The target, a putative gamma-glutamylcyclotransferase from Croceicoccus (possibly a single domain of it): MLRHLFLYGTLQADTDTPMARWLAPKLRRAHRASLAGRLIAVASRGGYYPALMTVGDHRRVQGTLVQAALSPRDWRILDRYEGAEYRRERVWVRAPDGVVRADVYRWAGARPPGTVPIWHGDFPQWLAERGASPYRGS

The starting antibody Fv, numbered sequentially along each chain: VH: EVQLVQSGAEVKKPGSSVKVSCKASGGTISNHGVNWVRQAPGQGLEWMGGIVPKNGRINYAQKFQGRVTITADESTSTAYMELSSLRSEDTAVYFCARSLSDSFRYLVIWGQGTMVTVSS VL: QSVLTQPPSASGTPGLRVTISCSGSSSIFGYITVNWYQHLPGTAPKLLIHSNNKRPSGVPDRFSGSKSGTSASLAISGLQSEDEADYYCAAYQSILMVNVFGGGTKLTVL

Predicted starting complex, target first:
Amino acid sequence: MLRHLFLYGTLQADTDTPMARWLAPKLRRAHRASLAGRLIAVASRGGYYPALMTVGDHRRVQGTLVQAALSPRDWRILDRYEGAEYRRERVWVRAPDGVVRADVYRWAGARPPGTVPIWHGDFPQWLAERGASPYRGS
Amino acid sequence: EVQLVQSGAEVKKPGSSVKVSCKASGGTISNHGVNWVRQAPGQGLEWMGGIVPKNGRINYAQKFQGRVTITADESTSTAYMELSSLRSEDTAVYFCARSLSDSFRYLVIWGQGTMVTVSS
Amino acid sequence: QSVLTQPPSASGTPGLRVTISCSGSSSIFGYITVNWYQHLPGTAPKLLIHSNNKRPSGVPDRFSGSKSGTSASLAISGLQSEDEADYYCAAYQSILMVNVFGGGTKLTVL
């Protein structure tokens, strides 16, 4: 079953990580896209990771909209990868061929310390501007 | 051995479209990424897009989104690239290339190229 | 954003070693793999190196690739006149499903 998924972190650019290798064969289409919302960068010991805090803001979050063939088991794997502080929600995403309903991982935990707003909404661009490294996890 | 044979050179007027074919012999395209790459005179290689016929995987470079259409006919092992609203800067050699896998990663087998000239 | 930067030209002496560089954004360059293509004028491009440093069968072992930090390199040892060509680095972004080529490097053998 094909579903739309909006990616706004480094996974959208990853090529050789285990998660990217697992996800890529399940994808059919991909486009740059955006949604209404607010994005922050969260500092951690190993680098930064992004968090979508608010959906429906006047600000835009830039990302990649993929069309993915994911089984129920595949969704559980992806939910586990994103972690307990994120909640999978369905939102409206602006894509080149129109507005579509897509899944996204929104921050649902307590606001983490050491956060920096990403005013232009593009996490990979924000990393590049600061010469910062992304958090890769363990 | 797999070979990719492309259609012949074309001369087109601005505003028209061109459709280039790429036929595989000695093998199949169904489970492979068929890619289109162009090179304008004095310029470098530029990836335009690709298709994996069997699983419906398809994508285009953002620069060509809305102007390029890539299709395939599995029964004839032929891929097509159509570029519309042609301009003089679209004058280039257009290559098709087949990957080893069902992605666009490794462009191993290349067609001979098709010269498309756009002139008034 | 995946911009790959190469010097527009390079030159080398027959029998010696030459390197061609390729650099990208420091924020994501460690996550992508780099491929190298040789393009002789009037012919189709040829894959020389894939996955940073691997040679397809049929490619002479005097061609090698490496990647470190924010740059990748193609090295050609024992340079021959037939190595005069354009060389392109490229990267594939598997989730966005796009290829990006560098601007190319024209290698002259003197």
């Amino acid at each position: 079953m094909l579903r739309h998924l909006f990616l706004y972190g480094t996974l959208q650019a990853d090529t050789d990580t285990p998660m990217a290798r697992w996800l890529a064969p399940k994808l059919r289409r991909a486009h740059r896209a955006s949604l209404a919302g607010r994005l922050i960068a969260v500092a951690s010991r190993g680098g930064y990771y992004p968090a979508l805090m608010t959906v429906g803001d006047h600000r835009r979050v830039q990302g990649t909209l993929v069309q993915a063939a994911l089984s129920p088991r595949d969704w559980r794997i992806l939910d586990r990868y994103e972690g307990a502080e994120y909640r999978r929600e369905r939102v409206w995403v602006r894509a080149p061929d129109g507005v579509v309903r897509a899944d996204v991982y929104r921050w649902a935990g307590a606001r983490p310390p050491g956060t920096v707003p990403i005013w232009h909404g593009d996490f990979p661009q924000w990393l590049a501007e600061r010469g910062a490294s992304p958090y890769r996890g363990s | 051995e797999v070979q990719l044979v492309q259609s012949g050179a074309e001369v087109k007027k601005p505003g028209s479209s061109v459709k280039v074919s790429c036929k595989a012999s000695g093998g199949t395209i169904s489970n492979h990424g068929v890619n289109w790459v162009r090179q304008a005179p004095g310029q470098g290689l530029e990836w335009m897009g690709g298709i994996v016929p069997k699983n419906g995987r398809i994508n285009y470079a953002q620069k060509f989104q809305g102007r390029v259409t890539i299709t395939a006919d599995e029964s004839t092992s032929t891929a097509y690239m159509e570029l519309s609203s042609l301009r003089s800067e679209d004058t280039a050699v257009y290559f098709c290339a087949r990957s080893l896998s069902d992605s666009f990663r490794y462009l191993v087998i290349w067609g001979q190229g098709t010269m498309v000239t756009v002139s008034s | 954003q995946s911009v790959l930067t190469q010097p527009p030209s390079a030159s080398g002496t027959p029998g010696l070693r030459v390197t061609i560089s390729c650099s990208g954004s420091s924020s994501i360059f460690g996550y992508i793999t780099v491929n190298w293509y040789q393009h002789l004028p009037g012919t189709a491009p040829k894959l020389l190196i894939h996955s940073n440093n691997k040679r397809p069968s049929g490619v002479p072992d005097r061609f090698s690739g490496s990647k470190s930090g924010t740059s990748a390199s193609l090295a050609i040892s024992g340079l021959q006149s037939e190595d005069e060509a354009d060389y392109y680095c490229a990267a594939y972004q598997s989730i966005l499903m796009v290829n990006v080529f560098g601007g190319g490097t024209k290698l002259t053998v003197l």

The site centered on a target strand running from Arg28 to Arg32, the helix around Ala24, and a loop containing Asp14, Thr15 and Asp16. Heavy-chain CDR-H2 lay along the strand, light-chain CDR-L3 sat between strand and helix, and CDR-L1 faced the loop and the region around Pro134. All structures and changes in binding described here were computed, and none was confirmed by measurement.

The first variant was heavy-chain Gly56Asp, at a CDR-H2 glycine that only grazed target Arg28. It was predicted to be neutral, and the starting design remained the parent sequence. The aspartate formed a salt bridge and a backbone hydrogen bond with target Arg29. Pairing charges at an exposed surface often gains little, because both partners must shed water.

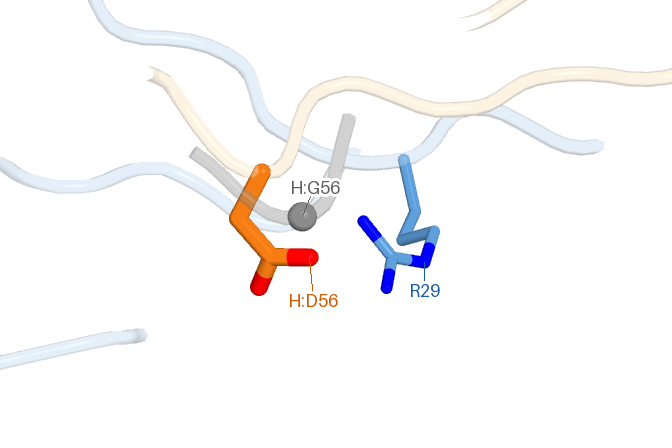
Heavy-chain Gly56Asp beside target Arg29, with the old side chain in gray, the new one in orange and target residues in blue. Here and below, any dashes link polar atoms that lie close in one sampled model; a bond that most other predictions lack is treated as absent in the text.

Heavy-chain Asn55Ser/light-chain Thr33Val changed an asparagine whose backbone hydrogen-bonded to target Arg28 and a threonine at the fringe of target Thr15 and Asp16. The result was a large predicted loss, with no reliable model of the complex. Serine could in principle have kept the backbone bond, so the original contacts offered no clear explanation.

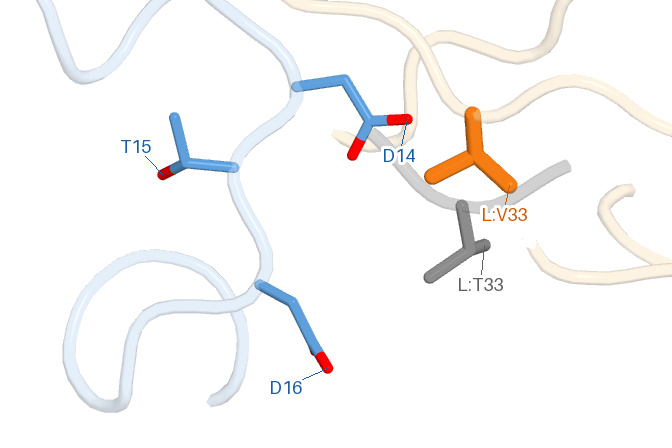
Light-chain Thr33Val with target Asp14, Thr15 and Asp16.

Light-chain Ile95Leu/Leu96Arg altered CDR-L3, where Ile95 packed against target Gln12, Leu23, Ala24 and Leu27, and Leu96 against Thr64. This variant scored far below the parent sequence and could not be placed with confidence. Leucine may have fitted the hydrophobic patch poorly, or arginine may have been unwelcome beside an arginine-rich strand.

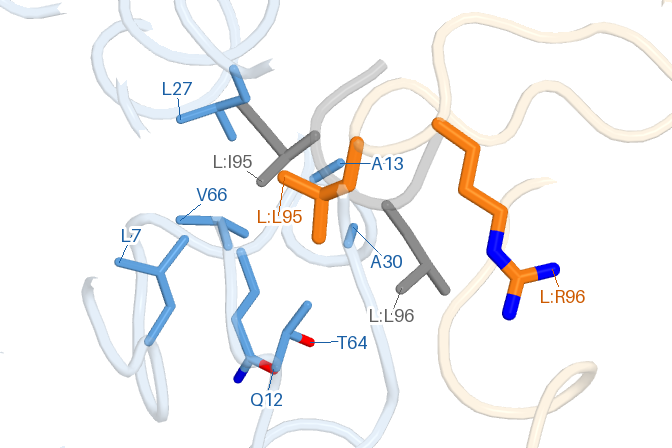
Light-chain Ile95Leu/Leu96Arg with target Gln12, Leu27, Ala30 and Thr64.

In heavy-chain Arg105Ser/light-chain Ser94His, the CDR-H3 arginine had brushed target Thr15 and Asp16, and the CDR-L3 serine had hydrogen-bonded to the backbone of Asp14. The variant was a poorer predicted binder. Ser105 made no lasting contact, while His94 rested on Thr15 without the hydrogen bond. Losing that bond, or the positive charge near an acidic loop, could have been responsible.

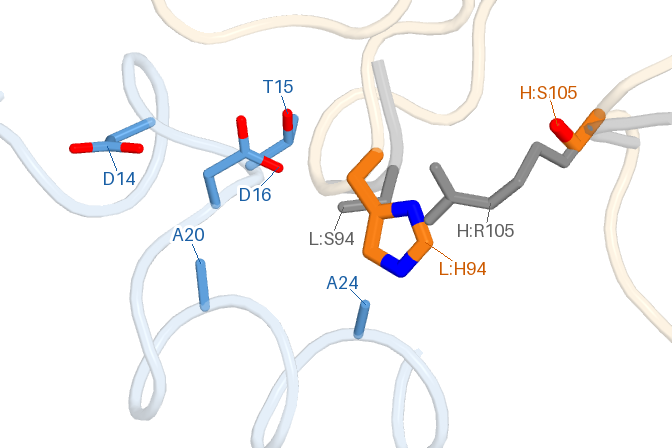
Heavy-chain Arg105Ser/light-chain Ser94His with target Asp14, Thr15 and Asp16.

Heavy-chain Arg57Leu/Asn59Leu replaced two polar CDR-H2 residues. Arg57 hydrogen-bonded to the target backbone at Ala24, Pro25 and Leu27 and packed against Pro25 and the like-charged Arg28, while Asn59 bonded to the backbone of Ala30. The pair was predicted to be strongly deleterious, and the binding mode became uncertain. Leucine side chains cannot form hydrogen bonds, which probably left these backbone groups without partners.

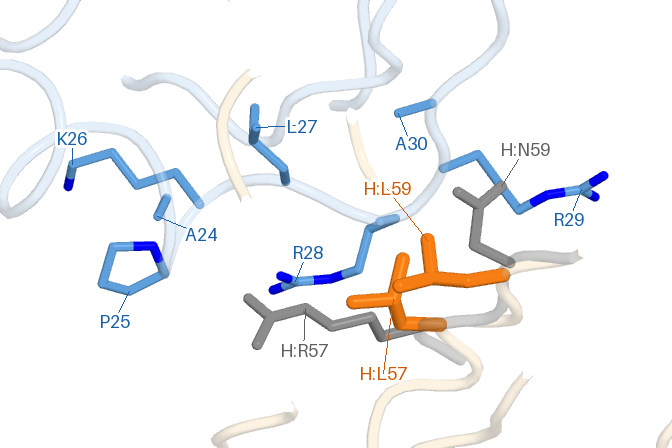
Heavy-chain Arg57Leu/Asn59Leu overlaid on the parent pose, with target Ala24 through Ala30.

Heavy-chain Arg57Phe/light-chain Thr33Tyr put aromatic rings in place of the same arginine and the threonine bordering target Thr15 and Asp16. It was a much poorer predicted binder, with no dependable pose. Arginine's backbone bonds may have mattered more than any repulsion from target Arg28, although tyrosine could also have crowded the loop.

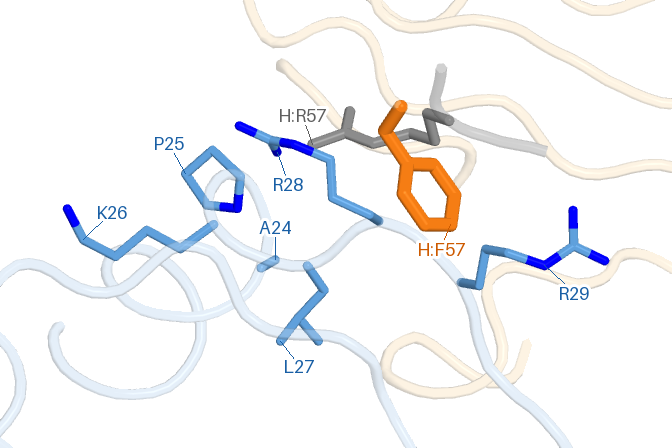
Heavy-chain Arg57Phe with target Ala24, Pro25, Leu27 and Arg28.

Light-chain Ile28Leu/Ser94Trp changed a CDR-L1 isoleucine resting on target Ala13 and the serine bonded to Asp14. It scored below the parent sequence. Leu28 packed against target Pro124 and Pro134, and Trp94 hydrogen-bonded to Asp16 and reached Arg21 and Ala24. However, light-chain Ile95 traded Ala24 for Ala20 and Met97 lost Arg28, suggesting that the bulky ring may have disturbed its neighbors.

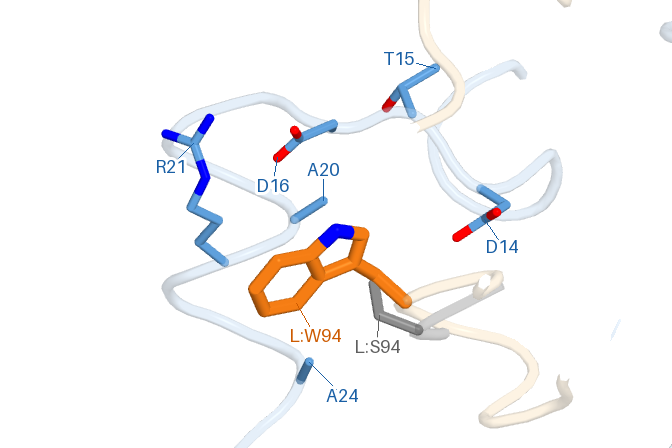
Light-chain Ser94Trp with target Asp14, Asp16, Arg21 and Ala24.

Light-chain Thr33Arg/Ile95Gln combined replacements at the edge of the target's Thr15 loop and on its Leu23 and Leu27 patch. A large predicted loss followed, and no convincing complex emerged. A polar glutamine plausibly suited that hydrophobic patch badly, but its effect could not be separated from the arginine's.

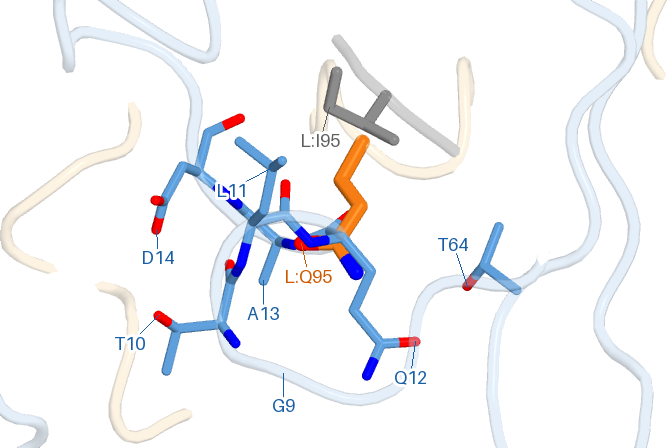
Light-chain Ile95Gln overlaid on the parent pose, with target Leu11, Gln12, Ala13 and Thr64.

Heavy-chain Gly56Asp/Ile58Leu revisited the glycine near target Arg28 and changed an isoleucine that packed against Arg29 and shared a backbone hydrogen bond with Arg28. This was a better predicted binder and became the parent sequence. Asp56 again paired with Arg29, and Leu58 kept the isoleucine's contacts. Since Asp56 alone had been neutral, the gain presumably came from leucine or from the combination, perhaps through a better fit around Arg29.

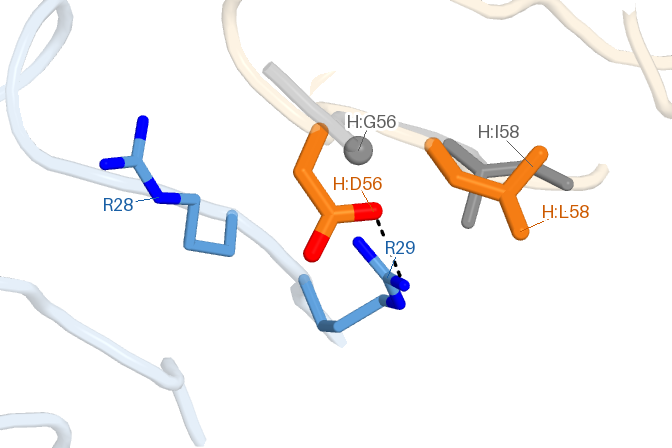
Heavy-chain Gly56Asp/Ile58Leu with target Arg28 and Arg29.

Light-chain Ser27Met replaced a CDR-L1 serine that now only skimmed the target around Pro124, Leu127 and Pro134. It was predicted to be beneficial and was carried forward. The methionine made no persistent contact, so the interface did not explain the gain.

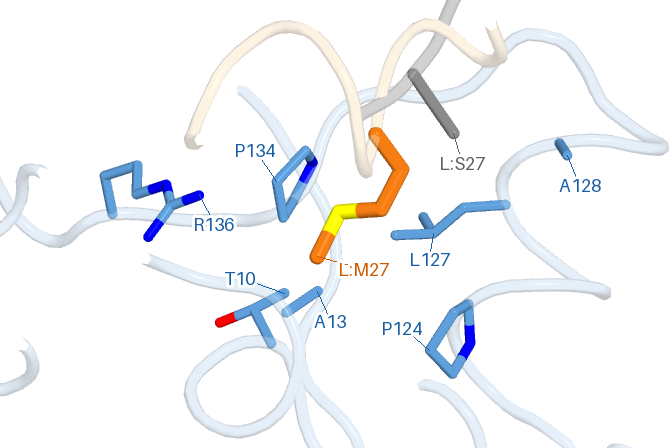
Light-chain Ser27Met with target Pro124, Leu127, Ala128 and Pro134.

Heavy-chain Leu58Pro/light-chain Tyr31Phe altered two residues with backbone hydrogen bonds, the leucine to target Arg28 and the tyrosine to Thr15. They also packed against target Arg29 and Arg136, respectively. The variant scored far below the parent sequence and had no trustworthy pose. Proline lacks an amide hydrogen and could have disrupted pairing with the strand, though the missing tyrosine hydroxyl may have contributed.

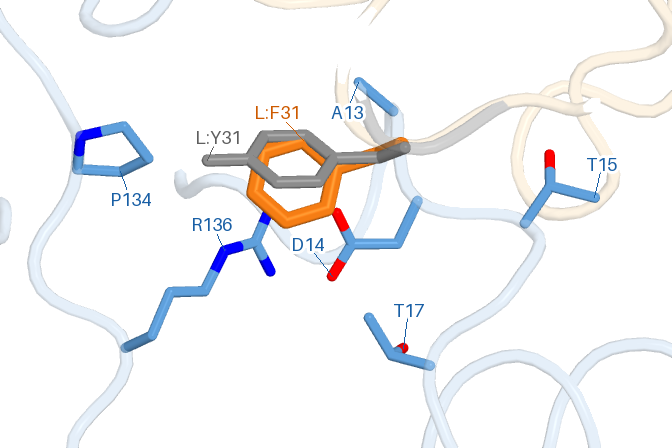
Light-chain Tyr31Phe overlaid on the parent pose, with target Asp14, Thr15, Pro134 and Arg136.

In light-chain Ile28Arg/Ser94Leu, the isoleucine had by now no stable contact, while the serine hydrogen-bonded to target Asp14 and Thr15. The pair gave a predicted gain and became the parent sequence. Arg28 only grazed target Ala13 and Pro124, whereas Leu94 packed against Thr15, Ala20, Arg21 and Ala24, and light-chain Leu96 gained Ala30. Nonpolar packing on the helix may have outweighed the lost polar contacts, including a salt bridge from heavy-chain Arg105 to target Asp16.

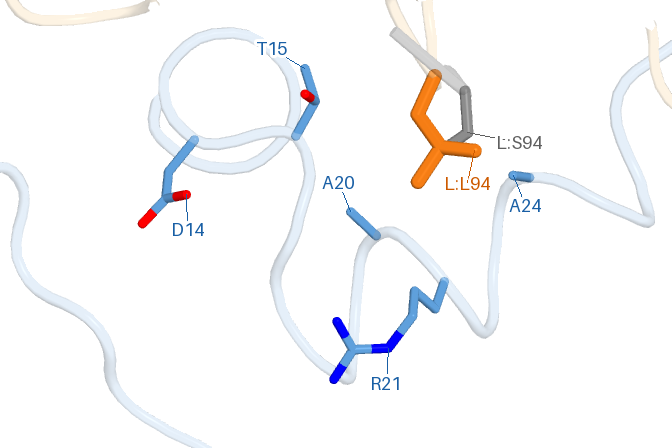
Light-chain Ser94Leu with target Thr15, Ala20, Arg21 and Ala24.

Light-chain Leu94Val shortened the side chain lying on target Thr15 and the helix. It was predicted to be deleterious. Valine made only glancing contact with target Ala20, Ala24 and Leu27. This single replacement suggested that leucine's reach mattered, and that being hydrophobic was not enough.

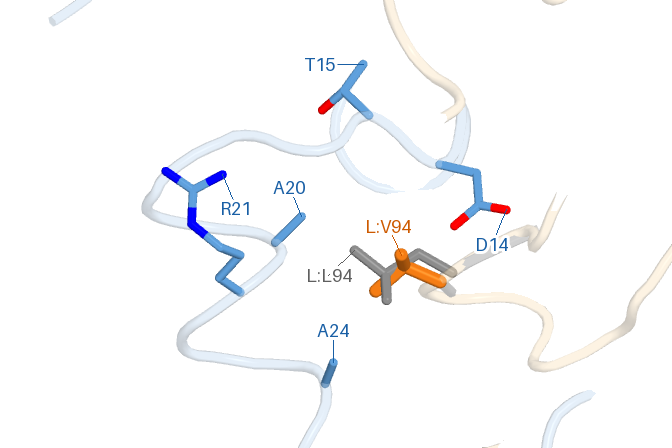
Light-chain Leu94Val with target Thr15, Ala20, Arg21 and Ala24.

Light-chain Tyr31Leu/Leu96Ile changed the tyrosine, now against target Asp14 and Pro134, and the leucine, now against Ala30, His31 and Arg32. The variant was a much poorer predicted binder. Leu31 barely reached the target, and Ile96 packed against Thr64 instead. Extra contacts from light-chain Ile95 apparently could not compensate for the loss of the ring, the strand packing, or both.

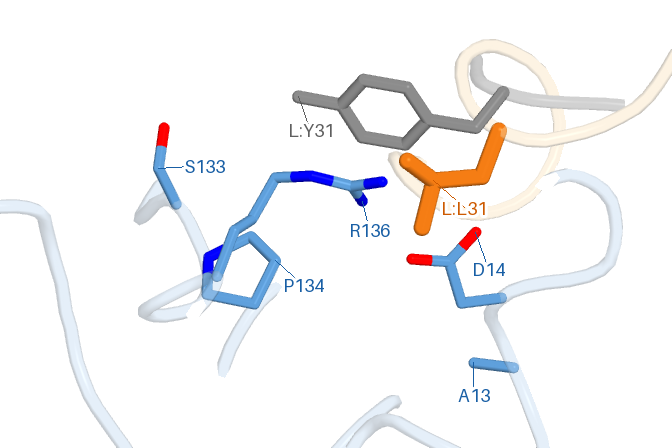
Light-chain Tyr31Leu with target Asp14, Pro134 and Arg136.

Light-chain Ser26Ile/Ile32Pro replaced a CDR-L1 serine with no regular contact and an isoleucine just touching target Thr15. It scored level with the parent sequence and was not kept. Ile26 stayed clear of the target, and Pro32 packed against Asp16. New hydrogen bonds to target Thr15 and Gln12 may have been offset as light-chain Tyr31 lost Asp14 and Met97 lost Ala30.

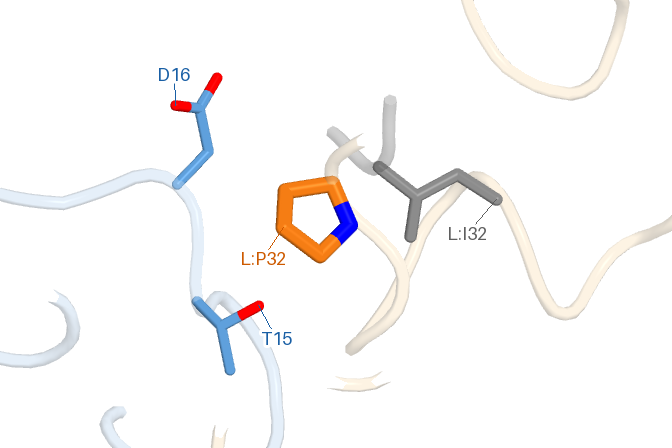
Light-chain Ile32Pro with target Thr15 and Asp16.

Light-chain Leu94His/Leu96Asn made polar the leucines on the target's helix and strand. The outcome was a large predicted loss. His94 scarcely met target Ala24 and Leu27, and Asn96 hydrogen-bonded to Thr64. The pose shifted, and heavy-chain Asn59 lost its bond to target Ala30, suggesting that nonpolar packing at one or both positions had helped hold the antibody in place.

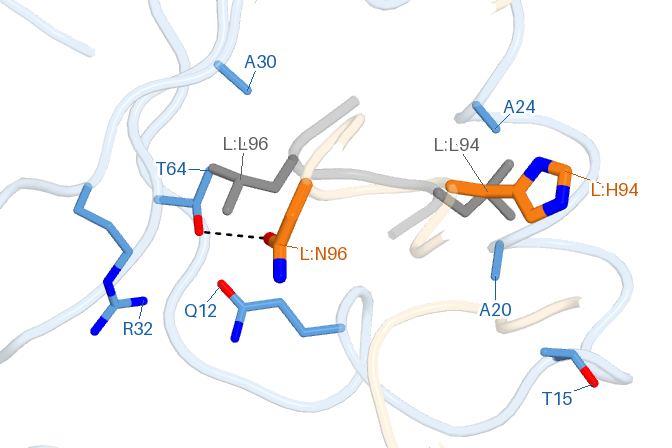
Light-chain Leu94His/Leu96Asn with target Ala20, Ala24, Ala30, Arg32 and Thr64.

The best design carried heavy-chain Gly56Asp/Ile58Leu and light-chain Ser27Met/Ile28Arg/Ser94Leu. It was a far better predicted binder than the starting antibody, with a confidently modelled interface.

Its sequence: VH: EVQLVQSGAEVKKPGSSVKVSCKASGGTISNHGVNWVRQAPGQGLEWMGGIVPKNDRLNYAQKFQGRVTITADESTSTAYMELSSLRSEDTAVYFCARSLSDSFRYLVIWGQGTMVTVSS VL: QSVLTQPPSASGTPGLRVTISCSGSSMRFGYITVNWYQHLPGTAPKLLIHSNNKRPSGVPDRFSGSKSGTSASLAISGLQSEDEADYYCAAYQLILMVNVFGGGTKLTVL

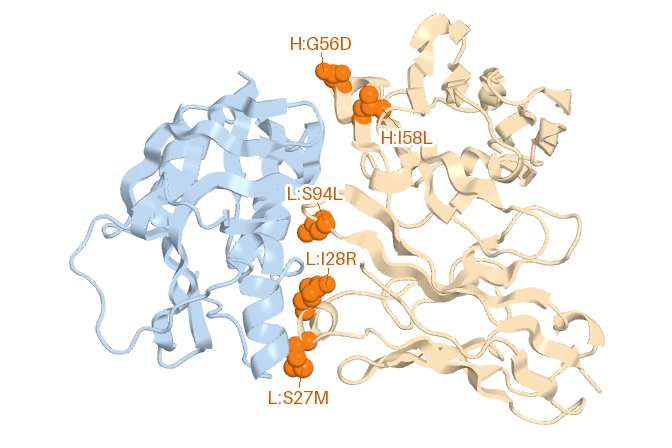
The whole final complex, with the target in pale blue, the binder in pale orange and side chains differing from the start as orange spheres.

The predictions favored a binder that hydrogen-bonded to the target backbone from Leu27 to Ala30, using heavy-chain Asn55, Arg57, Leu58 and Asn59, with Asp56 and Leu58 together against target Arg29. Beside this they favored a nonpolar CDR-L3, with light-chain Leu94 on the helix, Ile95 on target Ala20 and Leu27, and Leu96 and Met97 along the strand. Light-chain Tyr31 supplied an aromatic ring against target Asp14 and Pro134, while the retained light-chain Met27 and Arg28 had no evident role in contacts.

The clearest thing to avoid was shortening light-chain Leu94 to valine. With less certainty, because the replacements came in pairs, the predictions also disfavored hydrophobic side chains at heavy-chain 57 and 59, proline at heavy-chain 58, histidine or tryptophan at light-chain 94, polar or reshaped side chains at light-chain 95 and 96, and changes to light-chain Tyr31 or Thr33.